# Substitutions in a helical minibinder against an Actinomycetota metal-binding protein

The target was a metal-binding protein from Actinomycetota, possibly represented by a single domain. Its binding site combined exposed hydrophobic side chains with several glutamates, spread over strands, a helix and neighbouring loops.

Target sequence: MFIDLNDLALRGGERHQRVYSLDVAPVVLGGAGYQVLVPDGVKVAVNRVAGGFLLDVSLDARVYGPCARCLQEAVLEVHAEQQEFAATAKGGWEGTELSEFIEELVADISAITREALVLALPAQIVCAPECKGLCPRCGHDLNVGCCACGPEGIDERWGVLKDLRLGDDVAP

Starting binder, 81 residues: NNNDEELQIPVLFRIERLEKRAEHIYKQLINAKSKEEKEELIEELKEIIKKLDKIESYSGLSDIIKSYIEFVKDSVKRRIQ

A model of the two together, with the target as the first chain:
């Protein structure tokens, strides 16, 4: 989705603000794909300033996909904001790259929105902060109980240690 | 002439966003699994340095902005190793 800033017909100091309904493509974190929902749309505010236009893009998103630790469904609510500047030809910034998303005063709102969201995301999305994840050896969900693999870093071939631990549990 | 203080605010926005982008790329780099993924992320960090070099070449930048660009560039270069 694109906005032509000249079509807004803003005079110096004027502001245009609108909420746009747009779809955000899935984002990839750590090789996993996450779906994005923006239920309240994307707020775009454009201010005519000295030398150009200042764009403020903001959104609240729900991001859905696999928990990075246990692979069950995770949902993250995130707020994202980003500012971009578009210089007019008479603003004195000719040949300067001030925004990758604005070309000849045409702003790619979808691209700005996607970057704002990506930069607001954590490195990993988890189902809960206390998620214990999966056993790296057997894949058991540690949130629902202990696995039979024994202490971290010990091979199950060590039967003595396995027997001591299993002495407290019924055999799996 | 781009020497007016008000006109340097857009350059600050660009530098700060490039710094934030580099930080995000680095977080992905330390979690990367494949050599191919790591190489792509390193190239993205190198592209950020090139963009900062270009901004640094603008005439009329304040000494504070130039120092900030150099600080960000050094931070990114250390992460590439």
């Amino acid at each position: 989705m694109f906005i032509d800033l000249n079509d807004l017909a803003l005079r110096g100091g004027e502001r245009h603000q609108r909420v746009y309904s747009l779809d955000v493509a899935p984002v990839v974190l750590g090789g996993a794909g996450y779906q994005v929902l923006v239920p309240d749309g994307v707020k775009v505010a454009v201010n005519r300033v000295a030398g150009g236009f200042l764009l403020d893009v903001s959104l609240d998103a729900r991001v859905y996909g696999p928990c990075a630790r246990c692979l069950q469904e995770a949902v993250l609510e995130v707020h994202a904001e980003q500012q971009e500047f578009a210089a007019t030809a008479k603003g004195g910034w000719e040949g300067t790259e001030l925004s990758e998303f604005i070309e000849e005063l045409v702003a790619d709102i979808s691209a700005i929105t996607r970057e704002a969201l990506v930069l607001a995301l954590p490195a990993q999305i988890v189902c809960a902060p206390e998620c214990k994840g999966l056993c790296p050896r057997c894949g058991h969900d540690l949130n629902v109980g202990c696995c039979a693999c024994g202490p971290e870093g010990i091979d199950e071939r060590w039967g003595v240690l396995k027997d001591l631990r299993l002495g407290d549990d019924v055999a799996p | 002439n781009n020497n007016d203080e008000e006109l340097q605010i857009p350059v600050l926005f660009r530098i700060e966003r490039l710094e934030k982008r580099a930080e995000h790329i680095y977080k992905q780099l330390i979690n990367a699994k494949s050599k191919e993924e790591k190489e792509e992320l390193i190239e993205e960090l190198k592209e950020i340095i090139k963009k900062l070099d270009k901004i640094e070449s603008y005439s009329g930048l304040s000494d504070i902005i130039k120092s900030y660009i150099e600080f960000v560039k050094d931070s990114v270069k250390r992460r590439i190793q």

All structures and binding changes reflect computed predictions of each variant's interface, and none was measured.

The binder's first helix initially ran from target W93, F85 and L98, past the acidic E84, E97, E100 and E115, to V118 and L119. Binder K51 in the second helix and Y58 in a loop added further contacts. Each step was made on, and compared with, the best design so far, called the incumbent.

## Step 1: R14L

Binder R14, in the first helix, formed salt bridges with target E97 and E100. R14L left predicted binding flat against the incumbent and was not retained. The leucine lay against target L98, while binder Y58 lost its contacts with target T96 and E97. New hydrophobic contact may have offset these losses and that of the salt bridges.

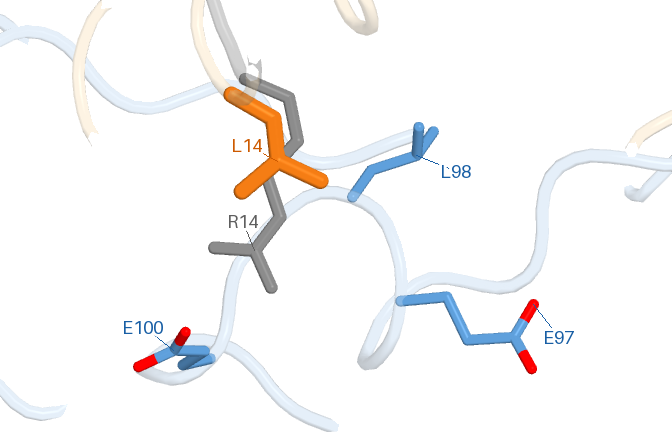
R14L near target E97, L98 and E100, with the old side chain in gray, the new one in orange and target residues in blue. Each close-up shows one of several predicted models, with close polar atoms joined by dashes; the discussion ignores those that don't recur across predictions.

## Step 2: N2Q

Binder N2, at the start of the first helix, had no persistent contact with the target. With N2Q, modelled binding moved in neither direction, and the incumbent stood. The glutamine also found no partner, so lengthening this amide probably mattered little.

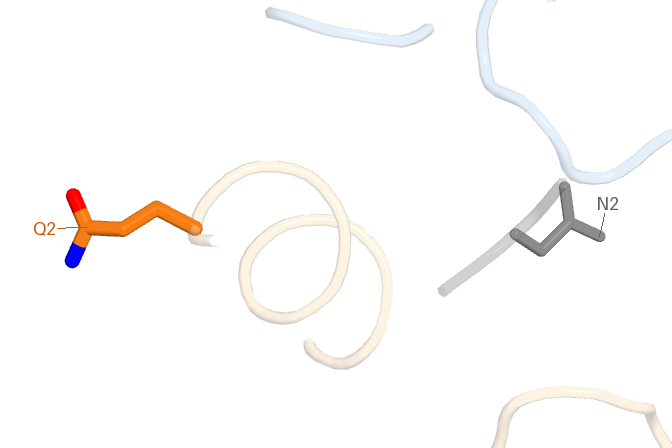
N2Q, with the old binder superimposed on the new pose and no target residue near enough to draw.

## Step 3: E6Q/P10L/R21A

Along the first helix, binder E6 grazed target A50, P10 rested on target F85 and L98, and R21 paired with target E100 and E115. With E6Q/P10L/R21A in place, the binder was predicted to roughly match the incumbent, which was kept.

The pose shifted. Binder Q6 and L10 both reached target W93, but A21 only brushed target L119, and binder V11, F13 and H24 lost packing contacts. Gains and losses may have cancelled.

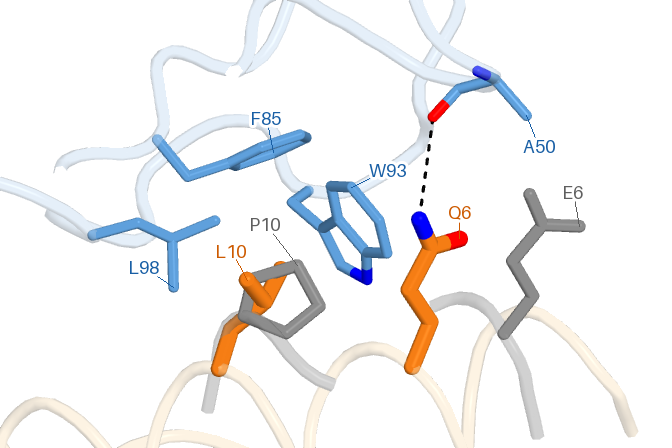
P10L and E6Q with target A50, F85, W93 and L98.

## Step 4: E6P/V11G/R17K

Binder E6 lay at the edge of target A50, and V11 touched target W93. Binder R17 lay against target Q82 and formed salt bridges with E84 and E115. Predicted binding fell sharply with E6P/V11G/R17K, and the set was discarded.

The binder could not be placed reliably, so no new contacts could be assigned. Proline and glycine both tend to destabilize helices, which offers a plausible explanation, although no substitution was isolated.

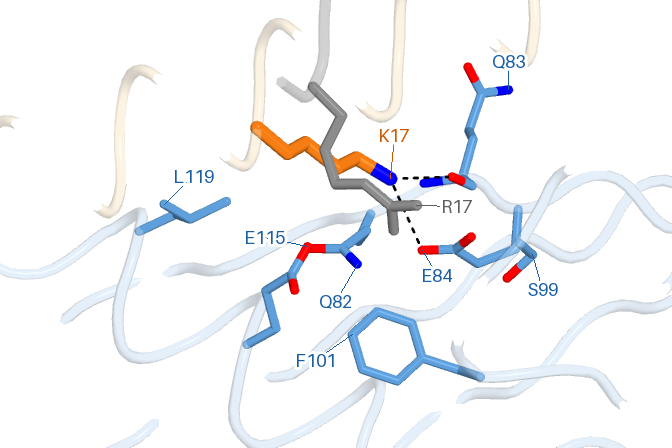
R17K with nearby target residues including Q82, E84 and E115.

## Step 5: L7Q/K51R/Y58A

Binder L7 leaned on target W93, K51 paired with target E100, and Y58 touched target T96 while hydrogen-bonding to the E97 backbone. Relative to the incumbent, L7Q/K51R/Y58A lowered predicted affinity and was dropped.

Binder R51 preserved the salt bridge, but Q7 scarcely reached W93, and A58 kept only the T96 contact. Poorer coverage of this target loop seems the likeliest cause.

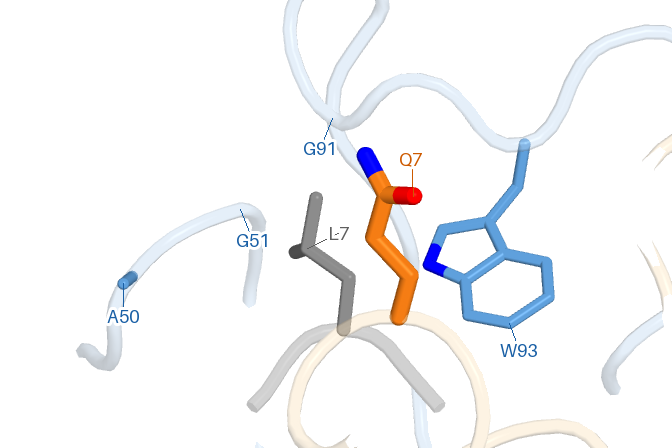
L7Q with target A50, G51, G91 and W93.

## Step 6: E6L

Binder E6, marginally in contact with target A50, was next changed alone. For E6L, computed binding was higher, and the variant became the incumbent.

The leucine settled against A50. Elsewhere, binder N31 reached target Q124, and binder Y58 lost its backbone hydrogen bond. A nonpolar side chain presumably suited the alanine's methyl group better than a carboxylate did.

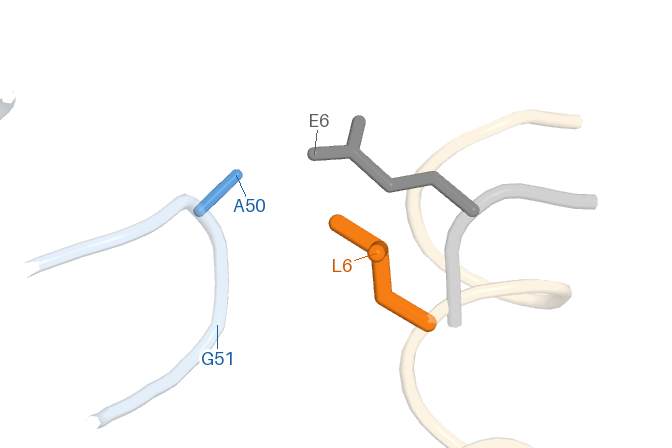
E6L with target A50 and G51.

## Step 7: R17N/Q28L

Binder R17 formed salt bridges with target E84 and E115, touched Q82 and hydrogen-bonded to the Q83 backbone. Binder Q28, late in the first helix, skimmed target L29. R17N/Q28L brought predicted binding up, and both substitutions were carried forward.

Binder N17 gave up the salt bridges but hydrogen-bonded to E84 and the Q83 backbone. Binder L28 and N31 met target A123, N31 leaving Q124, and binder K27 bonded to the backbone of target L121. A short amide may have satisfied the strand while leucine secured the far end of the helix, but their contributions were not separated.

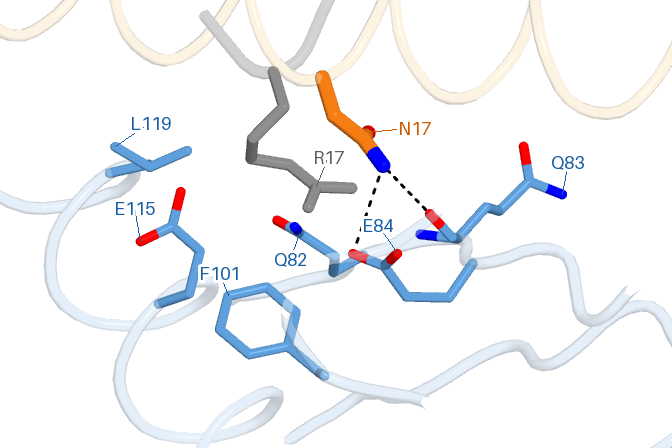
R17N with target residues including Q82, Q83, E84 and E115.

## Step 8: L6Y/P10L

In this incumbent, binder L6 only brushed target G51, and P10 sat on target F85 and L98. Under L6Y/P10L, modelled binding moved steeply downward, and the pair was rejected.

Both new side chains contacted target F85 and W93, and Y6 hydrogen-bonded to the backbone of target A50. However, binder I9, V11 and F13 lost their respective contacts with target F85, W93 and L54. Since P10L had been tolerated in step 3, the tyrosine or the combined bulk may have levered the helix out of place.

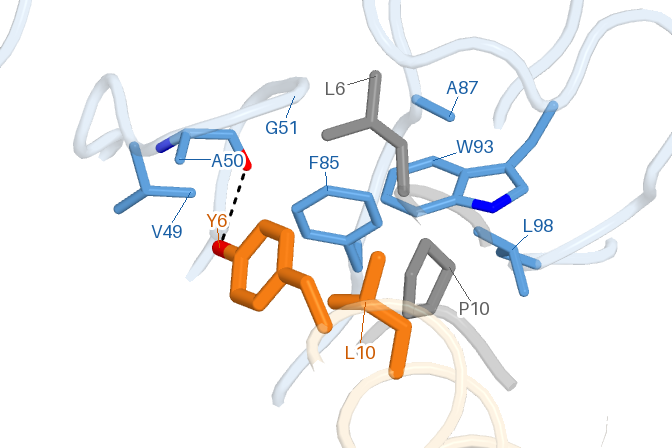
P10L and L6Y with target residues including A50, F85, W93 and L98.

## Step 9: L7Y

Binder L7 lay against target K90, G91 and W93. Carrying L7Y, the binder was expected to perform about as well as the incumbent, and did not replace it. A backbone hydrogen bond with W93 took the place of the packing, while binder I9 and K27 each lost an interaction. The contacts do not clearly explain why this cost so little.

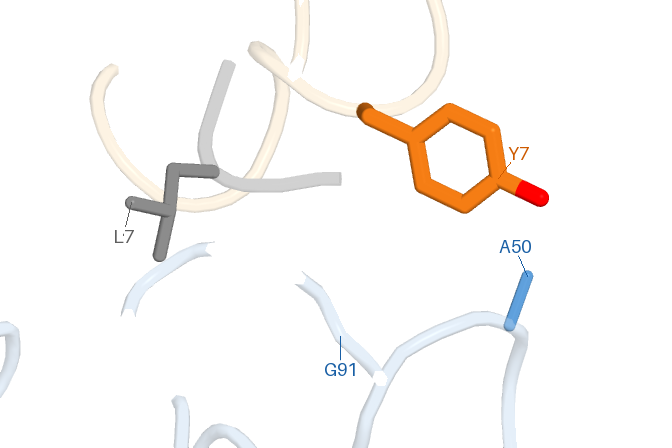
L7Y with target A50 and G91, the old binder superimposed on the new pose.

## Step 10: N3S/L6A/E16N

These first-helix positions were peripheral: binder N3 grazed target A89, L6 grazed target G51, and E16 had no stable partner. Predicted binding went up with N3S/L6A/E16N, giving a new incumbent.

None of the new residues held a lasting contact, although binder K20 gained packing against target L119. Direct contacts explain little here. Removing a negative charge near an acidic surface is one possible contribution.

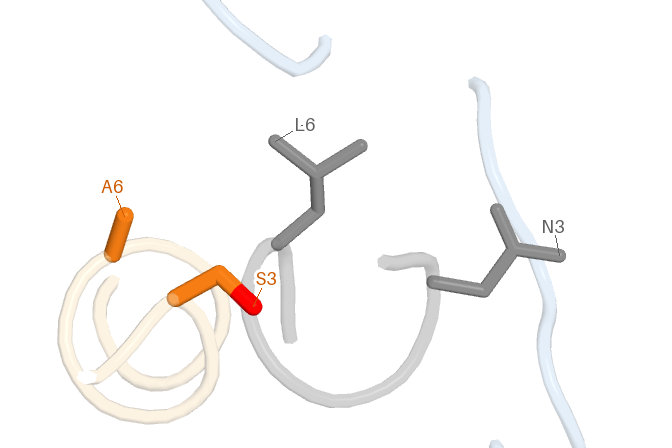
L6A and N3S, with the old binder superimposed on the new pose and no target residue near enough to draw.

## Step 11: P10A/F13V/K20R

Binder P10 touched target F85, and F13 touched target L54, Q83 and F85. Binder K20 hydrogen-bonded to target Q82 and the E81 backbone and lay on L119. Against the incumbent baseline, P10A/F13V/K20R raised predicted affinity, and the set was adopted.

A10 and R20 kept their predecessors' partners, while V13 fitted against target Q83, E84 and F85. Binder A6 gained target G51 and F85, V11 moved from target W93 to L98, and K51 lost its salt bridge to target E100. Smaller side chains and the removal of a helical proline may have seated the helix better, though no single substitution can be credited.

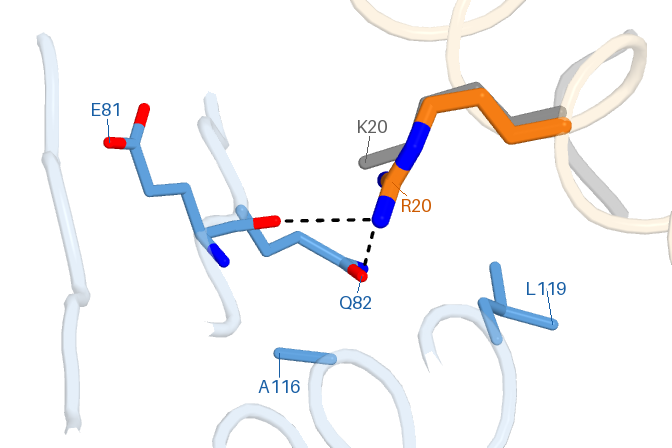
K20R with target E81, Q82, A116 and L119.

## Step 12: N2E/Y58L

Binder N2 just reached target A50. Binder Y58 covered target W93, T96 and L98, hydrogen-bonding to T96 and the E97 backbone. For N2E/Y58L, computed binding was steady, and the incumbent remained.

Binder L58 kept only L98, whereas E2 contacted target A50 and G51 and bonded to the G51 backbone. The gain at the terminus may have masked a loss at the loop.

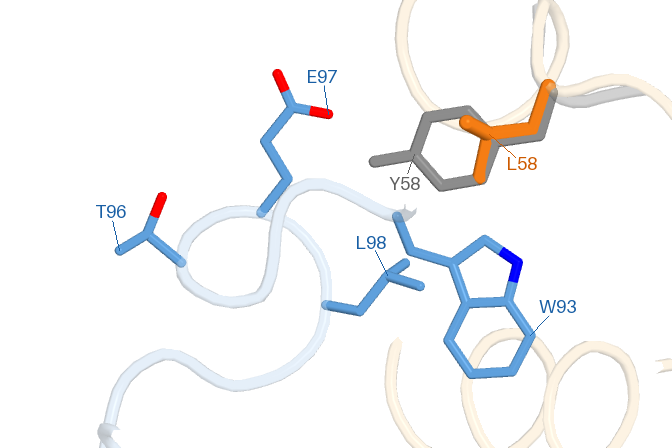
Y58L with target W93, T96, E97 and L98.

## Step 13: V11F/R14P/R20Y

Binder V11 and R14 both touched target L98, and R14 also engaged E100 and the E97 backbone. Binder R20 linked target E81, Q82 and L119. V11F/R14P/R20Y brought predicted binding down and was not kept.

F11 added target W93, but P14 retained only L98, and Y20 traded the strand hydrogen bonds for one to the L119 backbone. The lost polar contacts and a mid-helix proline probably outweighed the extra aromatic packing.

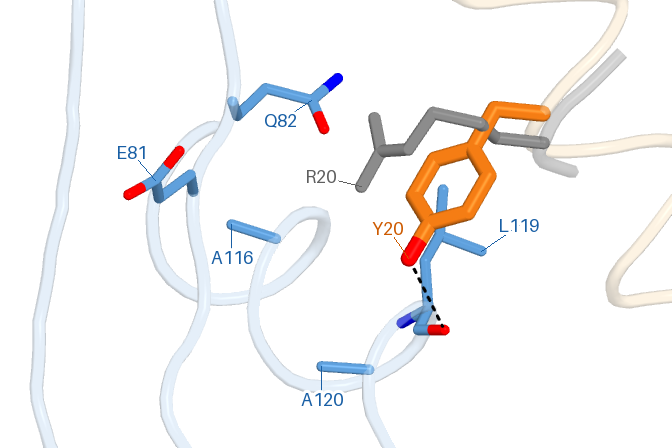
R20Y with target residues including E81, Q82 and L119.

## Step 14: R20V/L28W/I55K

Binder R20 hydrogen-bonded to target E81 and Q82, L28 rested on target A123, and I55, in the second helix, touched target E97 and L98. With R20V/L28W/I55K, the direction of modelled binding was downward, and the incumbent was retained.

W28 added target L29, and K55 formed a salt bridge with E97 but left L98, as did binder V11 and Y58. V20 touched only target L119. As in step 13, losing the strand hydrogen bonds may have mattered, here compounded by reduced burial of L98.

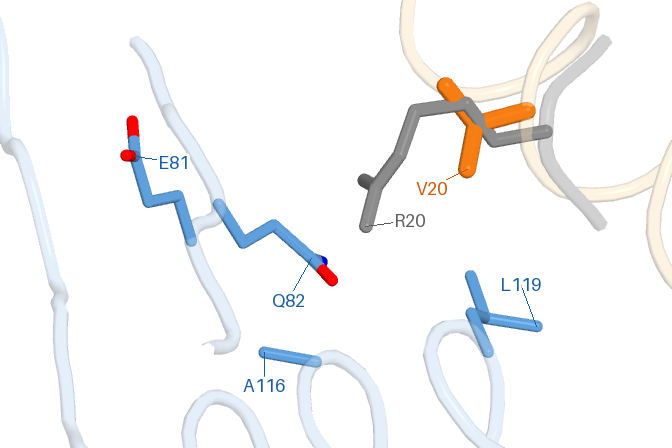
R20V with target E81, Q82, A116 and L119.

## Step 15: E5I/A32E

Neither binder E5, in the first helix, nor A32, in the following loop, consistently touched the target. With E5I/A32E in place, the binder was predicted to be level with the incumbent, and the pair was not adopted. I5 reached target A50 while E32 remained unengaged, suggesting that this peripheral contact added little.

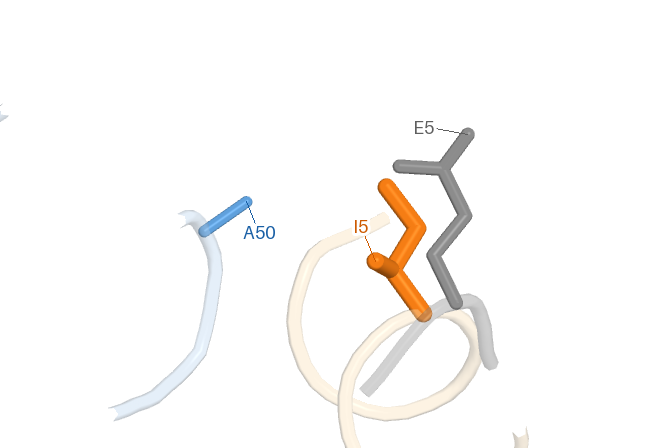
E5I with target A50.

## The resulting design

The best design came from step 11 and carried N3S/E6A/P10A/F13V/E16N/R17N/K20R/Q28L relative to the start. It was predicted to bind far better than the starting binder, with a confidently modelled interface.

Final sequence: NNSDEALQIAVLVRINNLERRAEHIYKLLINAKSKEEKEELIEELKEIIKKLDKIESYSGLSDIIKSYIEFVKDSVKRRIQ

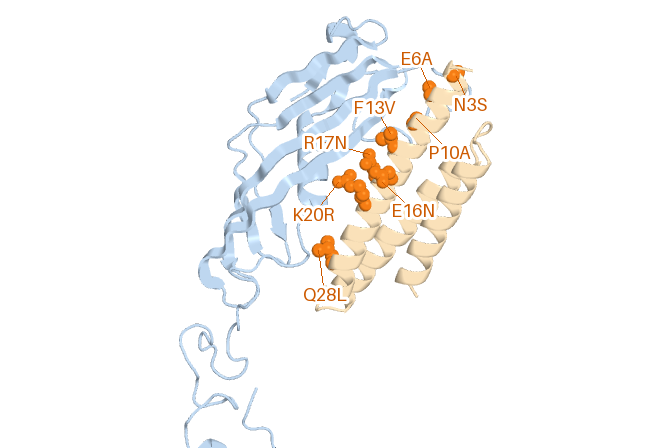
The final complex, with the target in pale blue, the binder in pale orange and side chains that differ from the start as orange spheres.

## What the predictions favored

The predictions favored a long helix with compact side chains facing target F85: alanine at binder positions 6 and 10 and valine at 13, beside I9. Binder L7, V11, I55 and Y58 supplied hydrophobic cover for target W93 and L98. At the far end, binder H24 met target V118 and L119, and a leucine at 28 met target A123.

Between these patches, the favored side chains were hydrogen-bond donors, with binder N17 and R20 addressing the target strand from E81 to E84. Binder R14, R21 and K51 complemented the target's glutamates, although variants lacking the salt bridges at 14, 17 or 21 held level or improved.

Most substitutions were tested in groups, so individual preferences remain inferences. With that reservation, the predictions disfavored introducing proline or glycine into the first helix, pairing bulky residues at 6 and 10, stripping hydrophobic cover from target W93 and L98, and giving up the strand hydrogen bonds at binder position 20.